The target is a LexA repressor DNA-binding domain-containing protein from Thermus: MTLSFLASLTAKRQETLKAFLVFLAREGRFPTGQELARTMGINPDSVWYRLRALSREGLVSRKGGVYTLTEKGLATVQALGSSVWKDDEEVQKALRLLGYGGAAEDKR

The starting binder is a nanobody: QVQLVESGGALVQPGGSLRLSCAASGFASLTLAMRWYRQAPGKEREWVAGIFIVYGKTIYEDSVEGRFTISRDDARNTVYLQMNSLKPEDTAVYYCTKLALTEDRLQLERYWGQGTQVTVSS

Folding the sequences together gives this model.
């Protein structure tokens, strides 16, 4: 993942990717479009345009009403977490739950 | 189903080295992270080292950084923990875990191995 690509991501794309990361870490699954809209606090119609933009970049894929991060999408949010979002506590908590940074995990 | 098997634990003298292996079998869609935890008798399980598989970032607990190195061999579906300059306080059962997407790529699951004993005699 290049620094040039990360720098090219618009604020809206970053906000949407952040919501994916947060939802995934919190719920252990990927969201519907409506769940993503609620996570972001935006109108469901607006989230459609966000998802289409991320899909064009190969970061998101749709599977049966659920939107997933692709391998490129997962790598992108991890790279943003180590750079652009390094001081974002919500993101850093999400990354710790996903195994980045050594946070404690729920025991079985 | 996914299974994780740790190996390589042994009795070693202080200052010695060991390499632990975590071999994965079974099917999972995409591995996001692998971690090593350890648990000493009478203590809570603690995180030791982790690697984000897709991104490749490695992270270590402070007391092991510089002494332990996590690495991977994707062809063998195996993650390693190289442990150098071992101390008596490193004595524990070491567990590997895997965080992966299910086959349908819709959910996350975490898998645990059964552990391998490392004993560093003083």
């Amino acid at each position: 993942m290049t620094l040039s690509f990360l720098a090219s991501l618009t604020a809206k794309r970053q906000e949407t990717l952040k919501a994916f990361l947060v939802f995934l870490a919190r719920e252990g699954r990927f969201p519907t479009g409506q769940e993503l809209a609620r996570t972001m606090g935006i109108n469901p119609d607006s989230v459609w345009y966000r998802l289409r933009a991320l899909s064009r970049e190969g970061l998101v894929s749709r599977k049966g009403g659920v939107y997933t991060l692709t391998e490129k999408g997962l790598a992108t949010v991890q790279a943003l977490g180590s750079s652009v979002w390094k001081d974002d506590e919500e993101v850093q908590k999400a990354l710790r739950l996903l195994g980045y940074g050594g946070a404690a995990e729920d025991k079985r | 189903q996914v299974q994780l098997v740790e190996s390589g634990g042994a009795l070693v003298q202080p200052g010695g080295s060991l390499r632990l292996s975590c071999a994965a079998s079974g099917f999972a869609s995409l591995t996001l992270a692998m971690r090593w935890y350890r648990q000493a008798p009478g203590k809570e399980r603690e995180w030791v080292a982790g690697i984000f598989i897709v991104y490749g970032k490695t992270i270590y607990e402070d007391s092991v950084e510089g002494r332990f190195t996590i690495s991977r061999d994707d062809a063998r579906n195996t993650v390693y923990l190289q442990m150098n300059s071992l101390k008596p306080e490193d004595t524990a059962v070491y567990y590997c875990t895997k965080l992966a997407l299910t086959e349908d790529r819709l959910q996350l699951e975490r898998y645990w191995g059964q552990g391998t004993q490392v004993t560093v005699s003083s």

The site combines a target helical surface (E71, L74, A75, Q78), a loop (G28 to F30) with L24, K63 and V66 nearby, and the stretch from L95 to D106. The nanobody's CDR1 and CDR2 loops meet the helical surface, CDR3 lies along the loop, and residues from both the CDRs and the framework reach the last stretch. Numbering is sequential along each chain, not by an antibody scheme.

All structures here are computed, so every effect on binding is a prediction rather than a measurement. Mutations are in the binder, and each variant is built from and compared with the reference, the best design so far.

What does L32P + R35P do in CDR1? The variant underperforms in silico. In the starting design, L32 rests against target L74, and R35 hydrogen-bonds to the backbone of target G99. The variant has no reliable bound structure. Proline cannot replace arginine's hydrogen bond and may distort the backbone at either position.

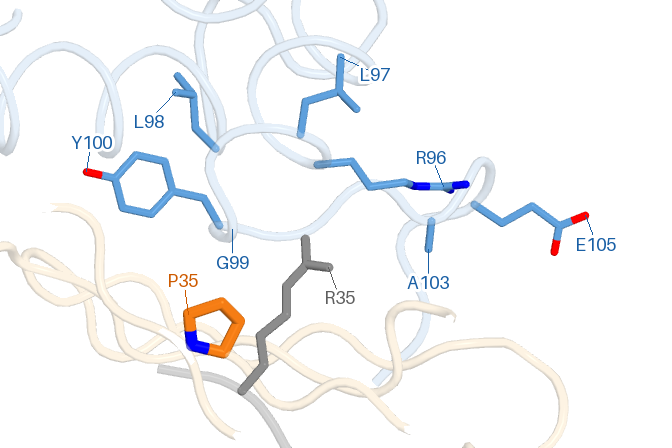
R35P is shown near target L98, G99 and Y100, with the old side chain gray, the new one orange and target residues blue. Only one of the repeated predictions is pictured each time, with dashes for its possible hydrogen bonds; the description keeps to bonds found in a majority of the models.

How does Y55R + L108V fare? It is predicted to bind worse. Binder Y55 lies against target Q78 and A79, with a backbone hydrogen bond to Q78, while binder L108 contacts target L24 and G28. The new contacts are uncertain, but trading a ring for a flexible charged chain, or shortening the leucine, could loosen these fits.

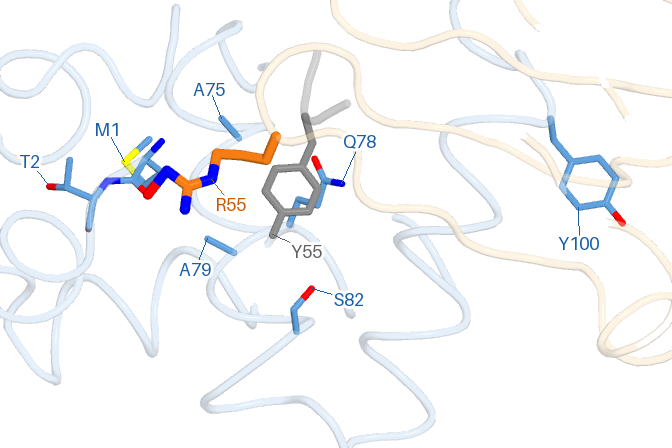
Y55R is shown beside target Q78, A79 and S82.

What follows from L101E + L108N in CDR3? The pair is predicted to diminish binding. The two leucines meet hydrophobic target side chains, L101 at F30 and L108 at L24. Polar replacements probably suit that surface poorly, although the variant cannot be placed with confidence.

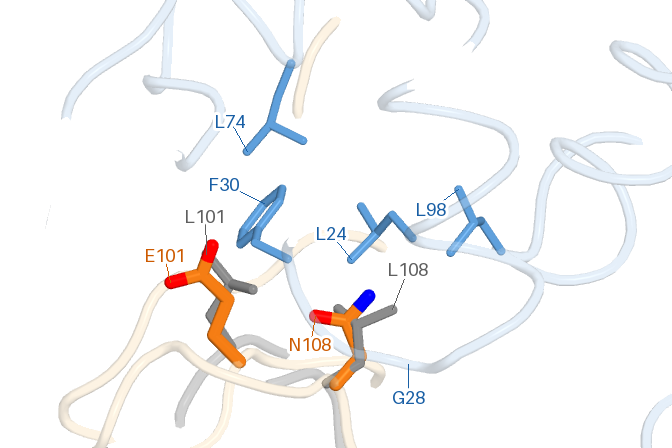
L101E + L108N is laid onto the reference pose, near target L24, G28 and F30.

Does R105F + L106P help or hurt? It is inferior by the score. Binder R105 forms a salt bridge with target E71, while binder L106 touches target V66 and pairs its backbone with that of target F30. No dependable pose emerges. Proline lacks an amide hydrogen and restricts the chain, so it may upset that pairing.

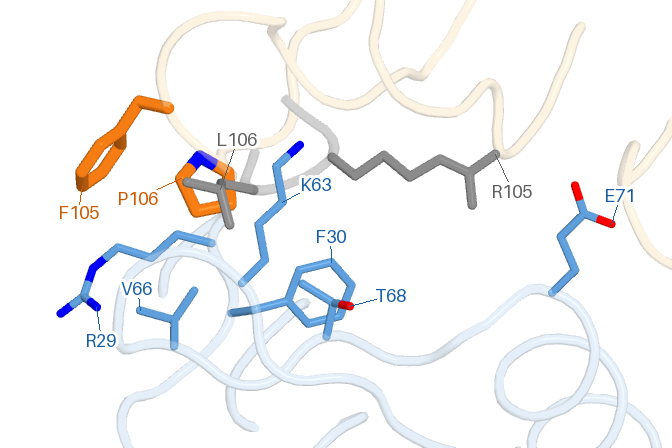
R105F + L106P is shown with target F30, V66 and E71.

What about Y55H + D104K? This variant underperforms in silico, leaving the starting design as the reference. Histidine offers target Q78 and A79 a smaller ring, and lysine puts a positive charge where binder D104 makes a backbone hydrogen bond to target K63. Reduced packing and charge repulsion are both plausible, but there is no trustworthy structure to check.

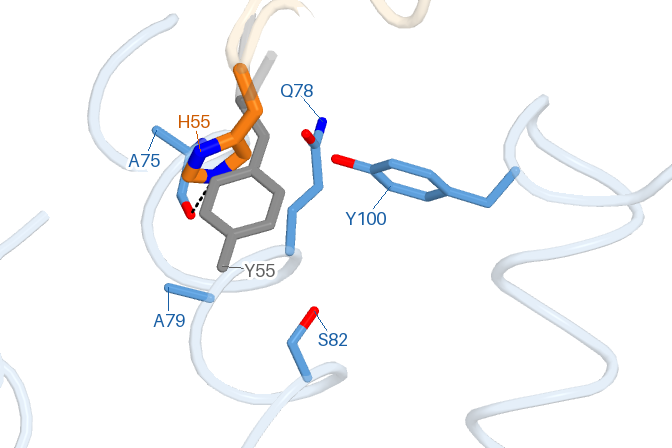
Y55H is shown near target Q78, A79 and S82.

How does V54I + R105G compare? It is predicted to bind better and becomes the reference. Where V54 touches only target A75, the larger I54 also reaches E71 and L74. G105 gives up the salt bridge to target E71 and merely grazes F30 and T68, while binder L106 loses target V66. Fuller coverage of the helix may outweigh these losses, or glycine may relax CDR3; the two effects are not separated.

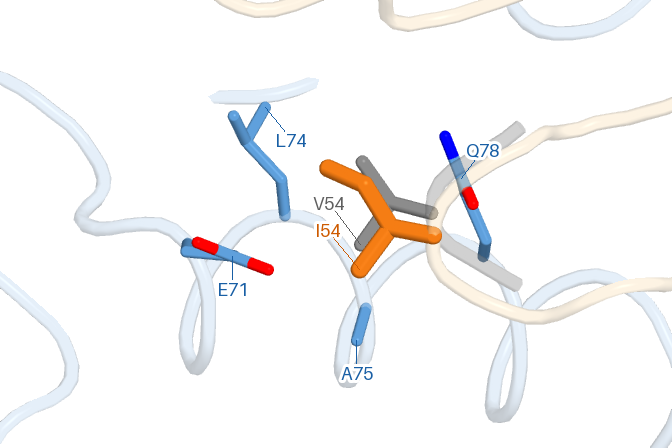
V54I is shown against target E71, L74 and A75.

What happens with L106I + Q107F? The variant outperforms the reference in silico, and both mutations carry forward. Binder L106 now leans on target K63, whereas I106 meets V66 and keeps the backbone hydrogen bond to target F30. F107 lies against target R29, as the glutamine does. Isoleucine may gain from a more hydrophobic partner, and an aromatic ring can stack well on arginine, so either could contribute.

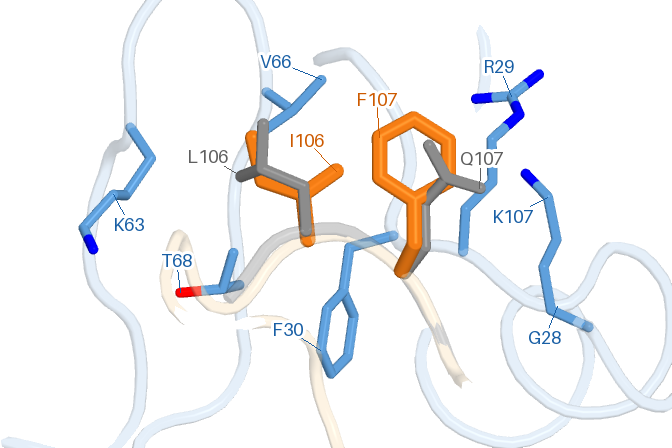
L106I + Q107F is shown with target R29, F30, K63 and V66.

Where does F52S + I106W rank? It is predicted to bind far worse. Binder F52 nestles against target L95, L98 and G99, and binder I106 against target V66. With no credible pose for the variant, the cause is an inference: serine may leave a hydrophobic patch uncovered, and tryptophan may crowd the neighboring backbone pairing.

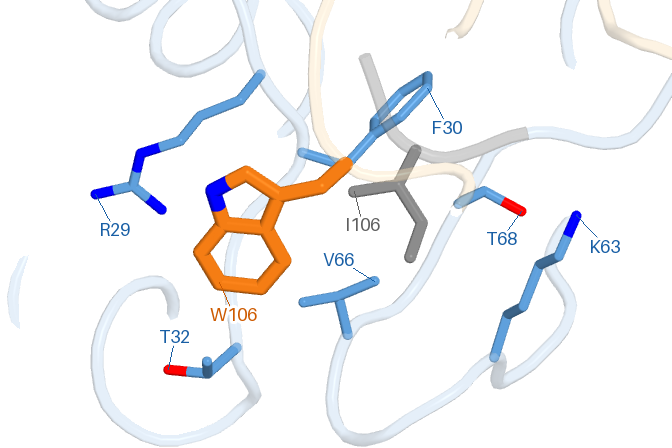
I106W is shown near target F30, K63 and V66.

What is the effect of L30N + R110W? It is predicted to diminish binding sharply. Binder L30 covers target E71 and L74, but N30 holds no lasting contact. Binder R110 forms a salt bridge with target D106, which W110 exchanges for packing against target A104. That small alanine surface probably cannot repay both losses.

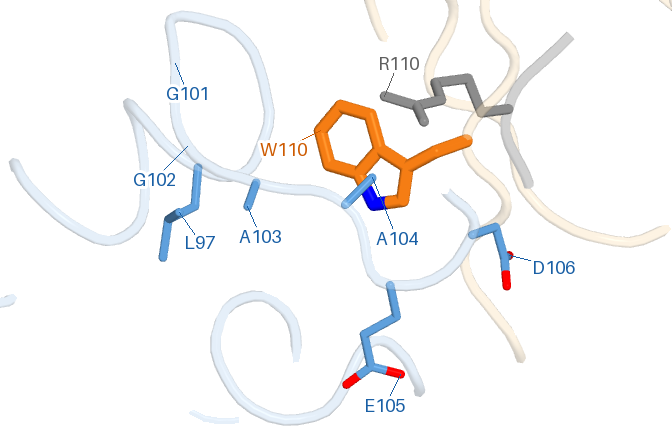
R110W is shown beside target A104 and D106.

And I54Q + L108P? This variant is far inferior by the score. In the reference, I54 sits on target L74 and A75, while L108 contacts target L24 and shares a backbone hydrogen bond with G28. The variant's placement is unresolved. Glutamine brings a polar group to a nonpolar patch, and proline may break the backbone pairing.

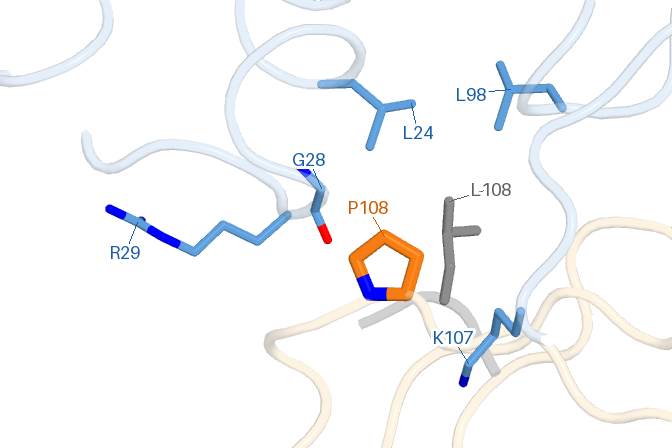
L108P is shown near target L24, G28 and R29.

How does L30G + D104F turn out? It underperforms by a wide margin in silico. Lacking a side chain, G30 loses the leucine's hold on target E71 and L74. F104, like the aspartate, only brushes target K63. Both variants that remove binder L30 fall steeply, which suggests its packing matters, though each carries a second mutation.

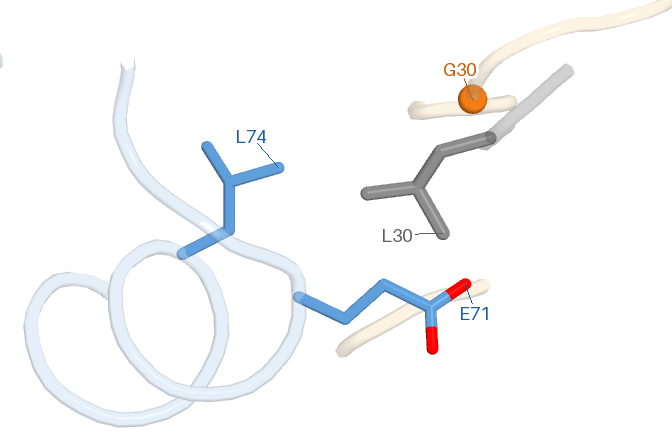
L30G is shown with target E71 and L74.

What comes of A33S + L108F? Predicted binding is much worse. Binder A33 scarcely reaches target L98, whereas S33 hydrogen-bonds to the backbones of L98 and G99. F108 keeps target L24 and the backbone bond to G28, but its packing shifts from G28 to F30. Binder L32 also gains target L98, and binder Y37 gains target D106. These contacts do not explain the drop, though the larger ring may fit awkwardly.

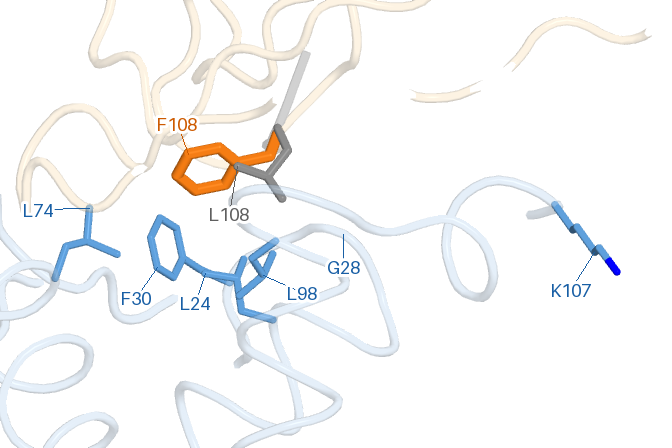
L108F is shown among target L24, G28 and F30.

Does D104A alone change anything? It is predicted to bind worse. Both residues make only glancing contact with target K63, and binder K57 even gains a hydrogen bond to target S82, so the contacts offer no clear cause. Aspartate may supply a longer-range attraction to K63, which would also fit the variants carrying lysine or phenylalanine here.

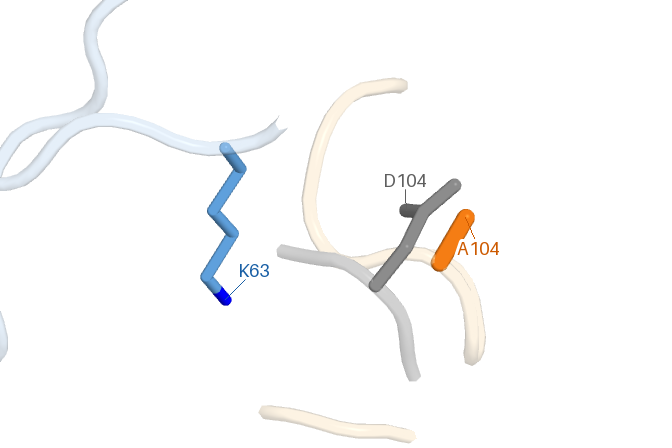
D104A is shown beside target K63.

What does A33S do by itself? It is predicted to boost binding and joins the reference. The serine hydrogen-bonds to the backbone of target L98, a residue alanine hardly touches, and rests against G99. Binder R35 gains hydrogen bonds to the backbones of target R96 and L97, and binder Y37 gains one to target D106. A small hydroxyl seems to suit this exposed backbone. The result also points to L108F as the liability in A33S + L108F.

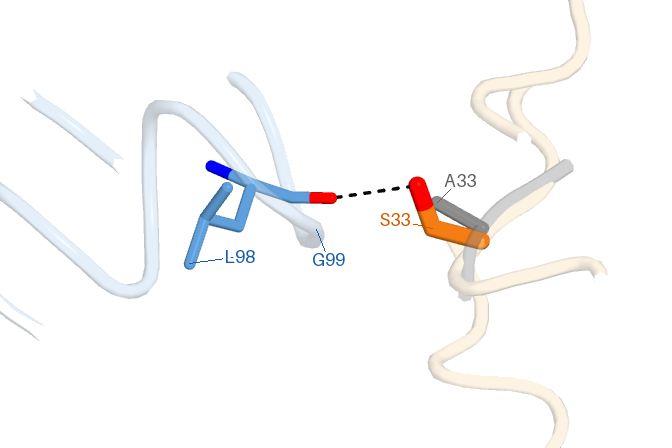
A33S is shown with target L98 and G99.

How does L108N + R110Y perform? It falls far below the reference in silico and yields no reliable pose. Binder R110 now only skims target L97, whereas L108 still fits against target L24 and G28. Making position 108 polar is therefore the likelier cause, although the tyrosine may contribute.

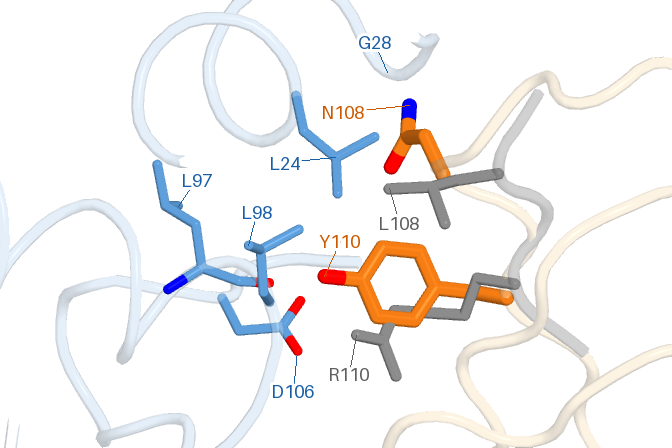
L108N + R110Y is laid onto the reference pose, near target L24, G28 and L97.

What results from I106V + L108V? The pair is predicted to diminish binding greatly. Both side chains stay hydrophobic but lose a carbon. The new arrangement is uncertain; valine may be too short to reach target V66 from binder position 106, or target L24 from position 108.

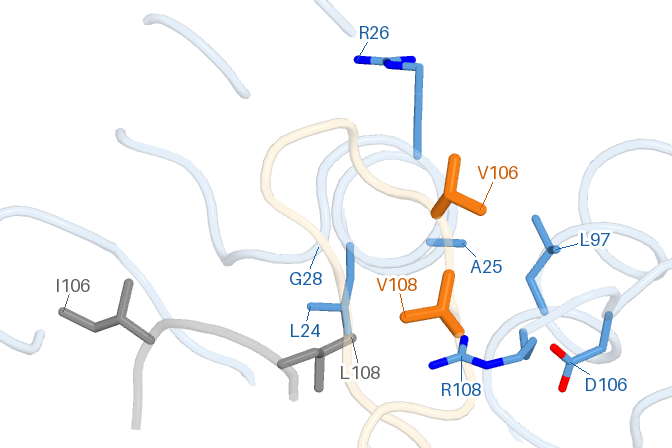
I106V + L108V is laid onto the reference pose, near target L24 and G28.

The best design overall carries A33S + V54I + R105G + L106I + Q107F. It is predicted to bind far better than the start, with moderate confidence in its modeled interface.

Its sequence is: QVQLVESGGALVQPGGSLRLSCAASGFASLTLSMRWYRQAPGKEREWVAGIFIIYGKTIYEDSVEGRFTISRDDARNTVYLQMNSLKPEDTAVYYCTKLALTEDGIFLERYWGQGTQVTVSS

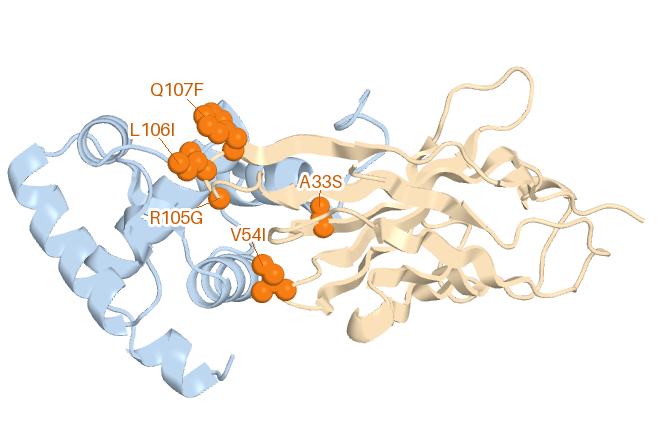
The final complex is shown with the target pale blue, the binder pale orange and the side chains that differ from the start as orange spheres.

Against this target, the predictions favor a CDR3 that pairs its backbone with target G28 and F30 and surrounds those bonds with fitted hydrophobic side chains. Binder I106 meets target V66, F107 meets R29, L101 meets F30, and L108 meets L24. Leucine is preferred at 108, since every variant with a shorter, polar, aromatic or proline replacement ranks lower, although always alongside another mutation. Aspartate is favored at binder position 104, while the salt bridge from 105 is dispensable, at least alongside I54.

On the target helix, the predictions favor nonpolar coverage from binder L30 and I54, plus the ring of Y55. Along target L95 to D106, they favor aromatic packing from binder F52 and W47, with hydrogen bonds from binder S33, R35 and Y37, largely to the target's backbone. They argue against proline at contact positions, against shrinking the hydrophobic contacts or making them polar, and against bulky rings at binder positions 106 and 108.